A lone glutamate stands out in a site rich in valines and alanines on the target, Gel scht from the Telluria group. The binder is a 118-residue nanobody.

Target sequence: MSALLVGGAALAAGPDDPSVQIKAPQASYKLHAQEFRDFAYVYVLANAQAIRFTQTGRRYWASLGSADKVELYPVAANVFVTQAGARVEFSDQGEQVAIDNFERLPSSAALGASKVRMVAAR

Starting nanobody: EVQLVESGGGVVQPGGSLRLSCAASGFTLKVIVMAWYRQAAGIERELIASIQRGDDLYYVDSVKGRFTISRDNSENTMYLQMNSLRAEDTGLYYCARYVGQPGLKAYWGQGTLVTVSS

Modelled complex:
Amino acid sequence: MSALLVGGAALAAGPDDPSVQIKAPQASYKLHAQEFRDFAYVYVLANAQAIRFTQTGRRYWASLGSADKVELYPVAANVFVTQAGARVEFSDQGEQVAIDNFERLPSSAALGASKVRMVAAR
Amino acid sequence: EVQLVESGGGVVQPGGSLRLSCAASGFTLKVIVMAWYRQAAGIERELIASIQRGDDLYYVDSVKGRFTISRDNSENTMYLQMNSLRAEDTGLYYCARYVGQPGLKAYWGQGTLVTVSS
């Protein structure tokens, strides 16, 4: 029974594993090009971390600190969701942003589990 | 000229209290976050408490319920009320301001020393 451990280490997680497939959220709102300009800035969270929002073509992105960017899917002119279920809502003509389910953003886990909603400003 | 000056540090026994102040001068830009950091010997600075301009508060878990951050109406002075102090709270305490437009920039004070020892 000594040889079986080597075989398991050779397997890489593949895209064909049906048990881990997650359907992407659907954009339910189409932004005009100008509508994201008020949001495409760096915002500072209360914990002094920075979150950056960018647009490339018709795709929208958020990155927390130095983490890899995550795609945002618009559901209203000022509201976006991620595949993992974080919800991003801009207010005050883009001067503030509130993030619900904040713990679902990449690199958010080190900030403690008790805060579900975070607010950032620019 | 922009300056942040901390005061109120000192030596206190465990279980004691201190109130730190941070006086800001020369700021004409919009302040986004006002923050307190602490630095223990041999360790990088850690954020312990902050106020965002929408009055949202943040505390690191190790100080929740013991420390209270506040500011006056002018936003020229920020405070940190520290209660139930522990030996691990010993360190150099810095205030900081994060300012937006035209870009994010942080300003730092020189620090005030807090020593908790019996």
């Amino acid at each position: 029974m000594s040889a079986l451990l080597v075989g398991g280490a050779a397997l890489a997680a593949g895209p064909d594993d049906p048990s881990v497939q997650i359907k992407a959220p659907q954009a339910s709102y189409k932004l005009h090009a100008q509508e994201f300009r008020d949001f495409a800035y760096v915002y500072v969270l209360a914990n002094a971390q920075a979150i950056r929002f960018t647009q490339t073509g018709r795709r929208y992105w958020a990155s927390l600190g130095s983490a890899d960017k995550v795609e945002l899917y618009p559901v209203a002119a000022n509201v976006f969701v991620t595949q993992a279920g974080a919800r991003v809502e801009f207010s005050d003509q883009g001067e503030q942003v509130a993030i619900d389910n904040f713990e679902r953003l990449p690199s958010s886990a080190a900030l403690g589990a008790s805060k579900v909603r975070m607010v950032a400003a620019r | 000229e922009v300056q942040l000056v901390e005061s109120g540090g000192g030596v206190v026994q465990p279980g004691g209290s201190l109130r730190l102040s941070c006086a800001a001068s020369g700021f004409t830009l919009k302040v986004i976050v006002m923050a307190w950091y602490r630095q223990a010997a041999g360790i990088e600075r850690e954020l312990i408490a902050s106020i965002q301009r929408g009055d949202d508060l943040y505390y690191v878990d190790s100080v929740k319920g013991r420390f209270t951050i506040s500011r006056d109406n002018s936003e020229n002075t920020m405070y940190l009320q520290m209660n139930s102090l522990r030996a691990e709270d010993t360190g150099l305490y810095y205030c900081a301001r994060y300012v937006g437009q035209p870009g994010l920039k942080a300003y730092w004070g020189q620090g005030t020393l807090v020593t908790v020892s019996s």

Numbering runs sequentially along each chain, without an antibody scheme. Each step mutates the template, meaning the best nanobody so far. All structures and binding effects here are computed and would need confirming by experiment.

Tyr58, in the binder's CDR2 loop, rests against target Ala46 and Asn47. What does Tyr58 to Asn do?

Prediction: The mutation is expected to hurt. No reliable pose emerges, perhaps because a small polar amide cannot replace the ring's broad surface.

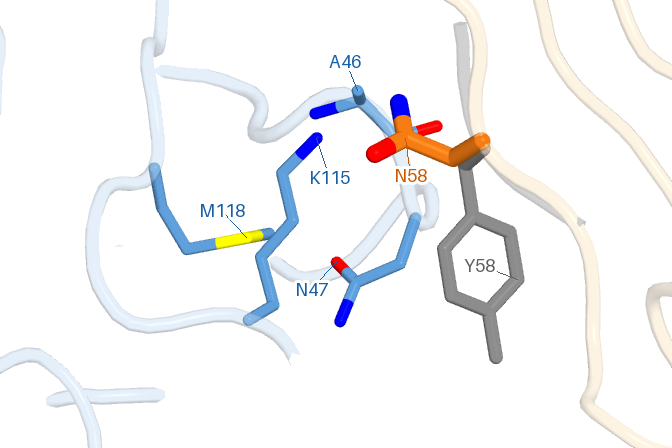
Tyr58 to Asn, overlaid on the template's pose, with the old side chain gray, the new one orange, and target Ala46, Asn47, Lys115 and Met118 blue. In every panel, a dashed line is a polar contact in that particular model; only those that persist from model to model count as bonds in the text.

In CDR1, Lys30 forms a salt bridge with that glutamate, target Glu95, and hydrogen-bonds to the backbone of target Arg122. How does Lys30 to Ser fare?

Prediction: It is inferior by the score, and its placement is uncertain. Short, uncharged serine probably cannot keep either link.

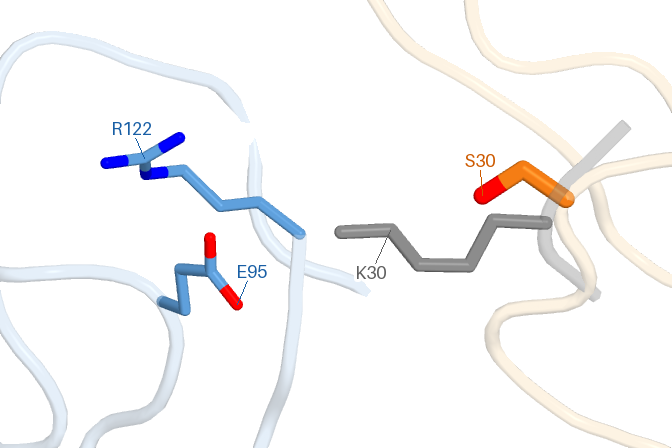
Lys30 to Ser, beside target Glu95 and Arg122.

Binder Ile32 nestles against target Val44, Ala121 and Arg122. What follows from Ile32 to Val?

Prediction: Expect it to hurt. The complex cannot be modelled with confidence, but the missing carbon may be needed to span these residues.

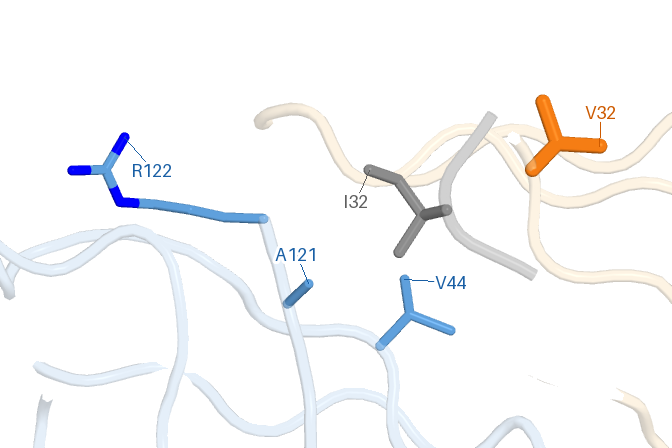
Ile32 to Val, with target Val44, Ala121 and Arg122.

What about Ser50 to Ile, where the serine hydrogen-bonds to the backbone of target Ala46?

Prediction: The variant is inferior by the score and has no dependable pose. Isoleucine lacks the hydroxyl, and its branched bulk may crowd the target's loop.

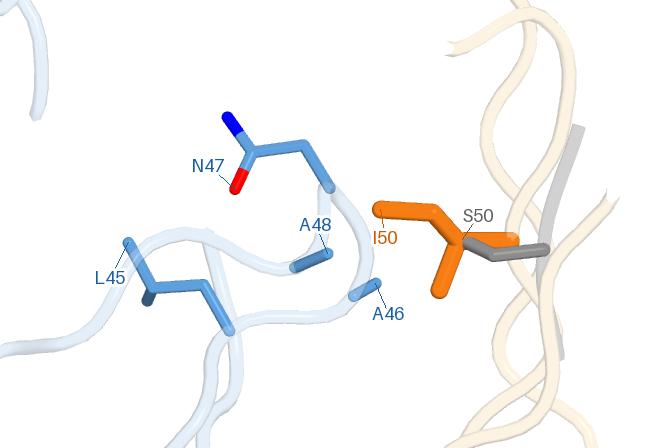
Ser50 to Ile, overlaid on the template's pose near target Ala46 and Asn47.

Back at the tyrosine lying against target Ala46 and Asn47, how does Tyr58 to Leu compare?

Prediction: This too is expected to hurt, leaving the docking unresolved. With both asparagine and leucine falling short, the ring's shape or reach seems to matter.

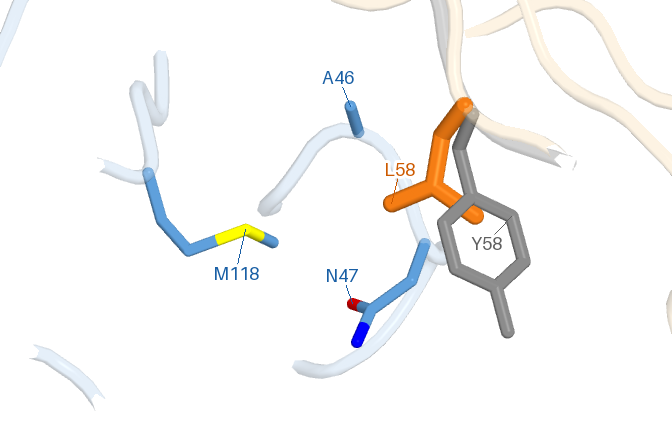
Tyr58 to Leu, overlaid on the template's pose near target Ala46, Asn47 and Met118.

Binder Asp56 leans on target Val119. What comes of Asp56 to Ile?

Prediction: The two are about level by the score, so the template keeps aspartate. Isoleucine meets the same valine, suggesting that this contact needs no charge.

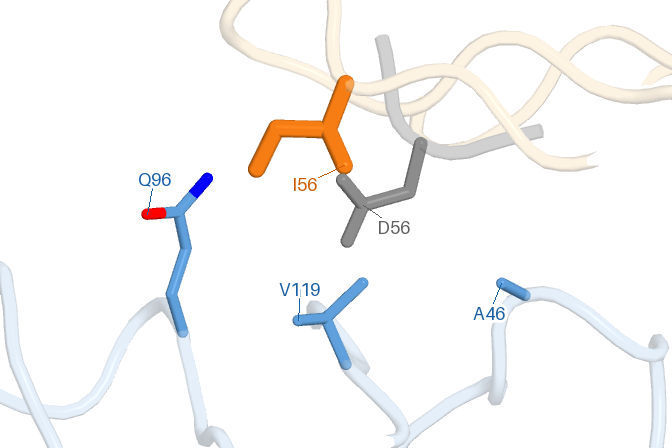
Asp56 to Ile, with target Ala46, Gln96 and Val119.

Arg53 in CDR2 makes a salt bridge to target Glu95, hydrogen-bonds to the target backbone at Glu95 and Arg122, and touches target Ala121. What does Arg53 to Asn change?

Prediction: By the score, asparagine is inferior. No clear pose results, and the amide is probably too short to maintain the network, besides lacking the charge.

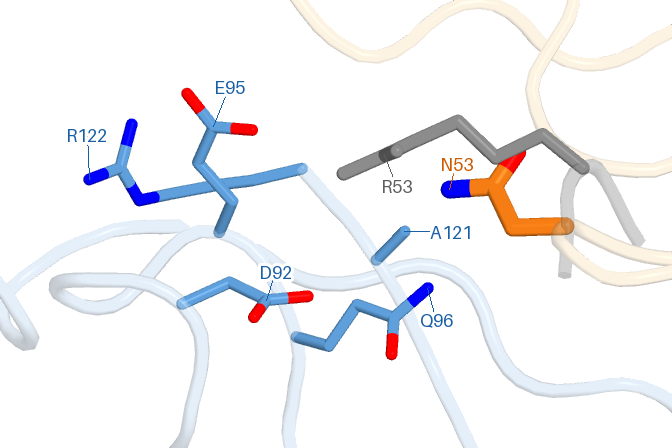
Arg53 to Asn, near target Glu95, Ala121 and Arg122.

How does Arg53 to Phe suit those same target partners?

Prediction: It is expected to hurt. The arrangement is uncertain, though a phenyl ring can supply neither the salt bridge nor side-chain hydrogen bonds.

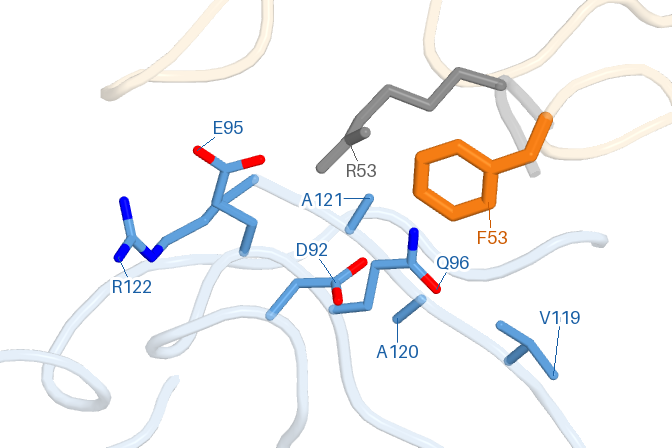
Arg53 to Phe, near target Glu95, Val119, Ala121 and Arg122.

And Arg53 to Met, which puts a long, flexible chain opposite target Glu95?

Prediction: Methionine is inferior by the score, with no settled pose. Together, these replacements suggest that the position depends on arginine's charged, hydrogen-bonding tip.

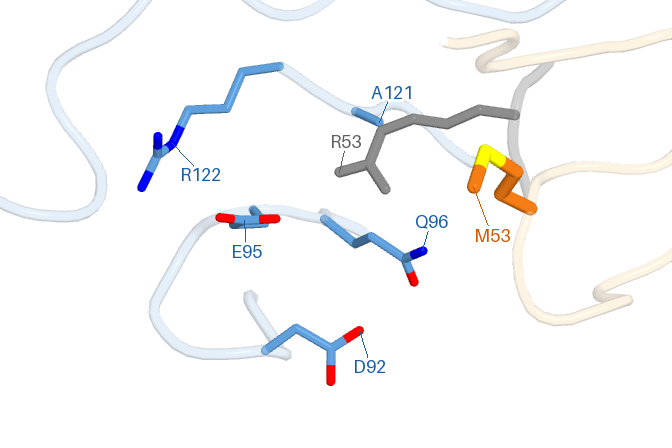
Arg53 to Met, near target Glu95, Ala121 and Arg122.

Binder Ser50 bonds to the backbone of target Ala46, while Gln101 in CDR3 only grazes target Tyr41 and Arg122. What happens with Ser50 to Gly plus Gln101 to Gly?

Prediction: The pair is far superior by the score and becomes the template. Gly50 just brushes target Ala46, Gly101 has no consistent partner, and binder Asp56 now lies against target Ala46. Removing side chains may let the surfaces settle together, but neither mutation can be credited alone.

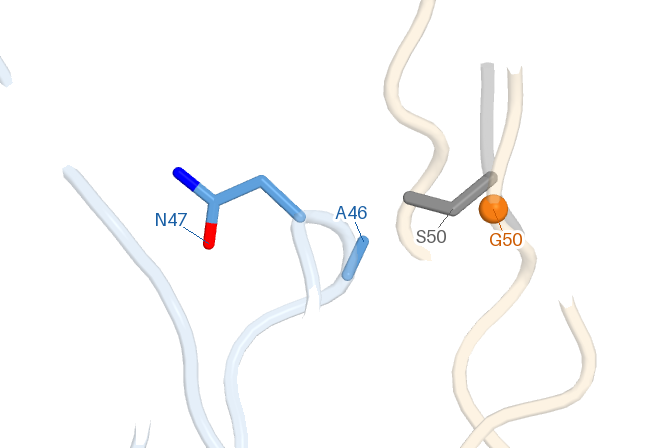
Ser50 to Gly, beside target Ala46 and Asn47.

Pro102 in CDR3 hardly reaches target Arg52. What is the effect of Pro102 to Gln?

Prediction: It is expected to help and is carried forward. Gln102 meets target Tyr41, binder Val33 gains contact with target Ala46, and binder Gly101 forms a backbone-to-backbone hydrogen bond with target Val42. Releasing proline's constraint plausibly lets the loop align with the target strand.

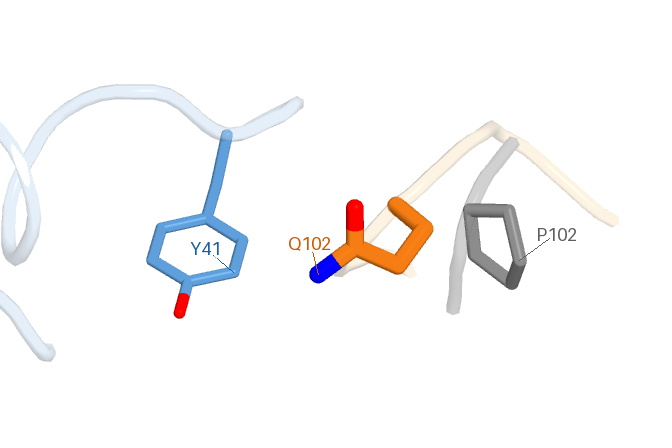
Pro102 to Gln, with target Tyr41.

Binder Val33 now sits against target Val44 and Ala46. How does Val33 to Phe turn out?

Prediction: The result is far inferior by the score. No trustworthy complex emerges, possibly because the ring overfills a space suited to valine.

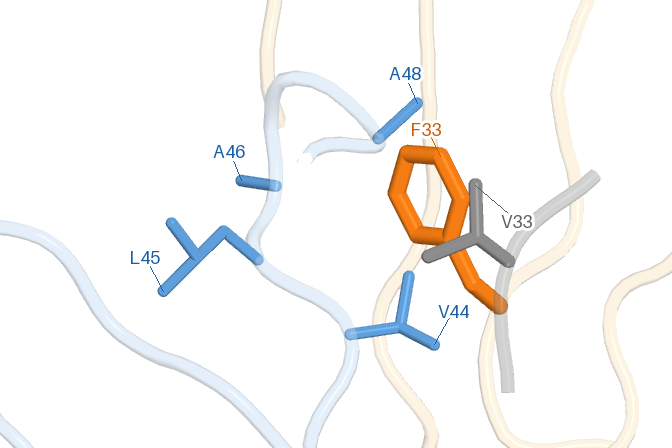
Val33 to Phe, with target Val44, Leu45, Ala46 and Ala48.

Binder Tyr58 covers target Ala46 and Asn47, and Tyr98 in CDR3 touches target Ala48. What if Tyr58 to Thr accompanies Tyr98 to Phe?

Prediction: This step is expected to hurt. Phe98 retains target Ala48, but Thr58 keeps only target Asn47. Binder Arg53 also loses its bonds to target Glu95 and its contact with target Ala121, hinting at a shifted fit that either mutation could cause.

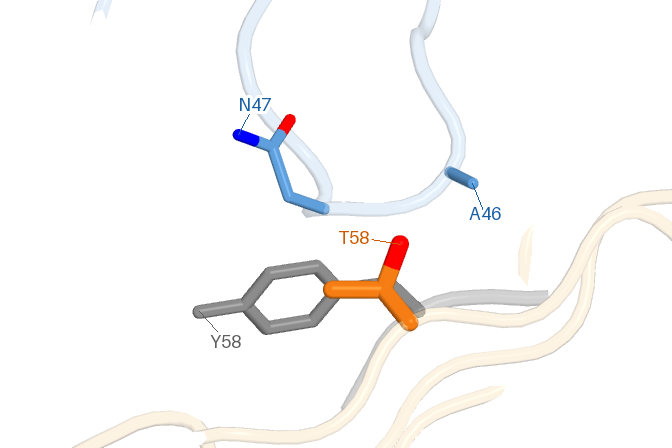
Tyr58 to Thr, beside target Ala46 and Asn47.

Binder Ile32 contacts target Val44, Ala121 and Arg122, and its neighbor Val33 contacts target Val44 and Ala46. How do Ile32 to Val and Val33 to Phe behave together?

Prediction: They are expected to hurt badly, and the pose is undetermined. Trimming one side chain apparently does not make room for a ring next door.

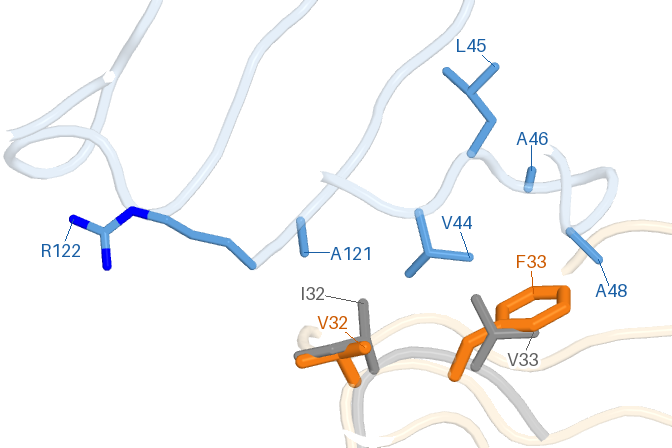
Ile32 to Val and Val33 to Phe, near target Val44, Ala46, Ala121 and Arg122.

Where does Tyr98 to Asp lead, given that the ring rests on target Ala48?

Prediction: By the score it is far inferior, with no convincing placement. A short, charged group is probably costly to bury against alanine.

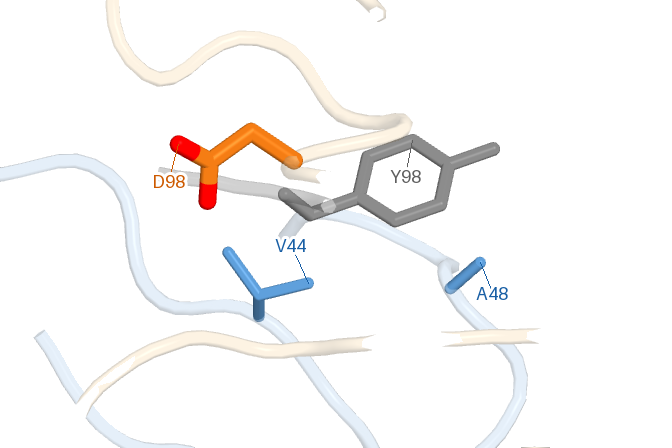
Tyr98 to Asp, overlaid on the template's pose near target Val44 and Ala48.

Binder Lys30 bonds to target Glu95 and Arg122, while binder Ile32 spans target Val44, Ala121 and Arg122. What results from combining Lys30 to Ser with Ile32 to Val?

Prediction: The combination is inferior by the score. Neither new residue holds a stable contact. Binder Gln52 and Asp56 pick up target Val119, and binder Tyr98 reaches target Val44. However, binder Val33 and Gln52 leave target Ala46, and binder Arg53 loses its hydrogen bond to the backbone of target Glu95. The new packing seemingly cannot make up for CDR1's lost grip.

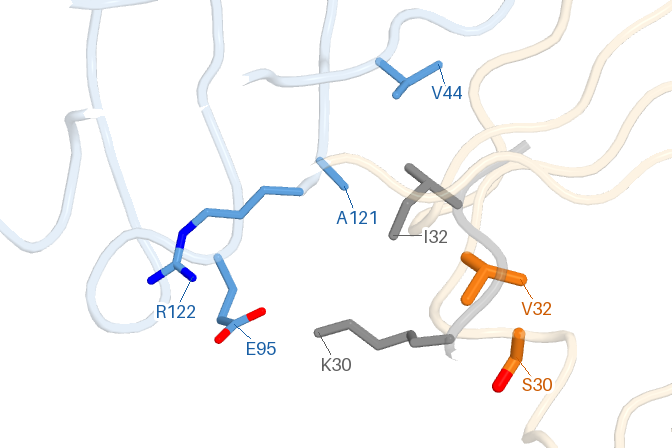
Lys30 to Ser and Ile32 to Val, with target Val44, Glu95, Ala121 and Arg122.

Gly103 in CDR3 skims target Val42. What does Gly103 to Met bring?

Prediction: It is expected to hurt greatly. Without a reliable pose the cause is unclear, but the loop may need glycine's small size or backbone freedom.

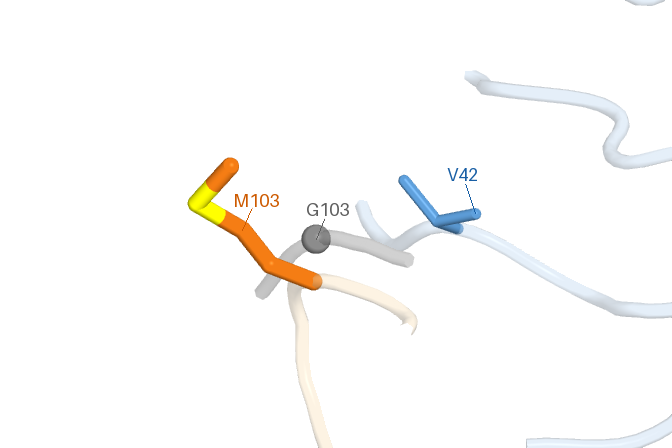
Gly103 to Met, overlaid on the template's pose near target Val42.

Binder Leu104 presses against target Val44. How does Leu104 to Phe compare?

Prediction: Phenylalanine is superior by the score and enters the template. It covers target Val42, Val44 and Ala50, although binder Val33 loses target Ala46. The broader ring likely buries more of this nonpolar strand surface.

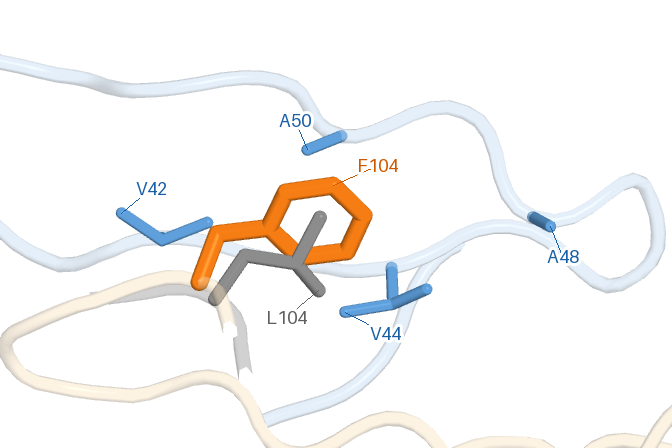
Leu104 to Phe, with target Val42, Val44, Ala48 and Ala50.

Val99 in CDR3 makes only glancing contact with target Val44. What about Val99 to Thr, which swaps a methyl for a hydroxyl?

Prediction: The mutation is expected to help and is kept. Thr99 remains at the fringe of target Val44, and binder Phe104 loses target Val42, so the contacts do not explain the gain.

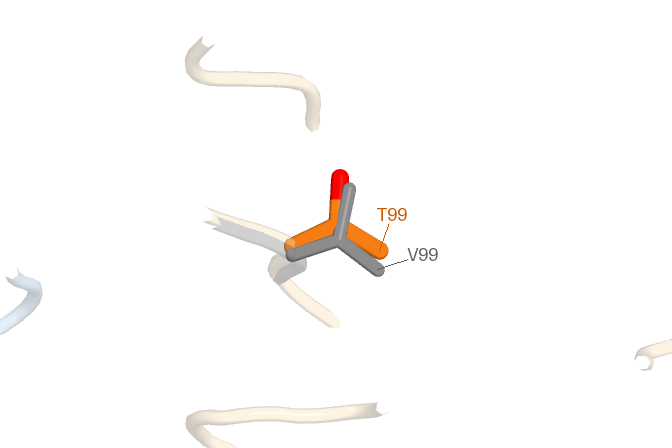
Val99 to Thr, with no target residue near enough to draw.

The best design overall carries Ser50 to Gly, Val99 to Thr, Gln101 to Gly, Pro102 to Gln and Leu104 to Phe. It is far superior to the start by the score, and its interface is confidently modelled.

Final nanobody: EVQLVESGGGVVQPGGSLRLSCAASGFTLKVIVMAWYRQAAGIERELIAGIQRGDDLYYVDSVKGRFTISRDNSENTMYLQMNSLRAEDTGLYYCARYTGGQGFKAYWGQGTLVTVSS

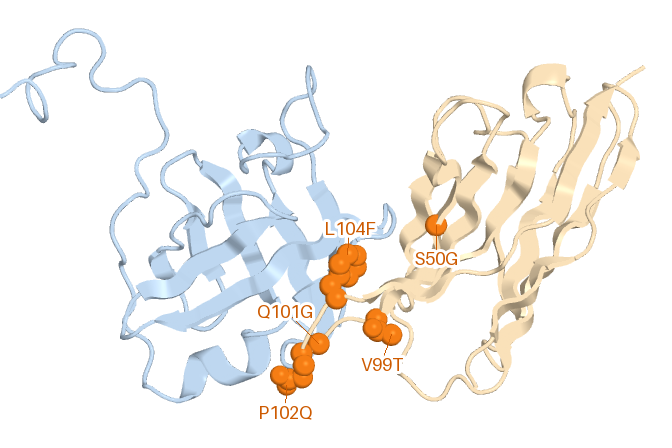
The final complex, with the target pale blue, the binder pale orange and the mutated side chains as orange spheres.

Against this target, the predictions favor long, positive side chains at binder Lys30 and Arg53, facing target Glu95 and the backbone of target Arg122. Binder Gln52, never mutated, adds hydrogen bonds to the target backbone at Val44 and Val119. Around target Val44, they favor closely sized nonpolar residues, namely binder Ile32, Val33 and Phe104, with rings at binder Tyr58 and Tyr98 covering target Ala46 through Ala48.

They also favor glycines at binder positions 50 and 101, tested only together, plus Thr99 and Gln102 in a CDR3 whose backbone bonds to target Val42. The changes to avoid in the binder are added bulk at 33, 50 or 103, a smaller side chain at 32 or 58, aspartate at 98, and loss of either positive charge facing the target's glutamate.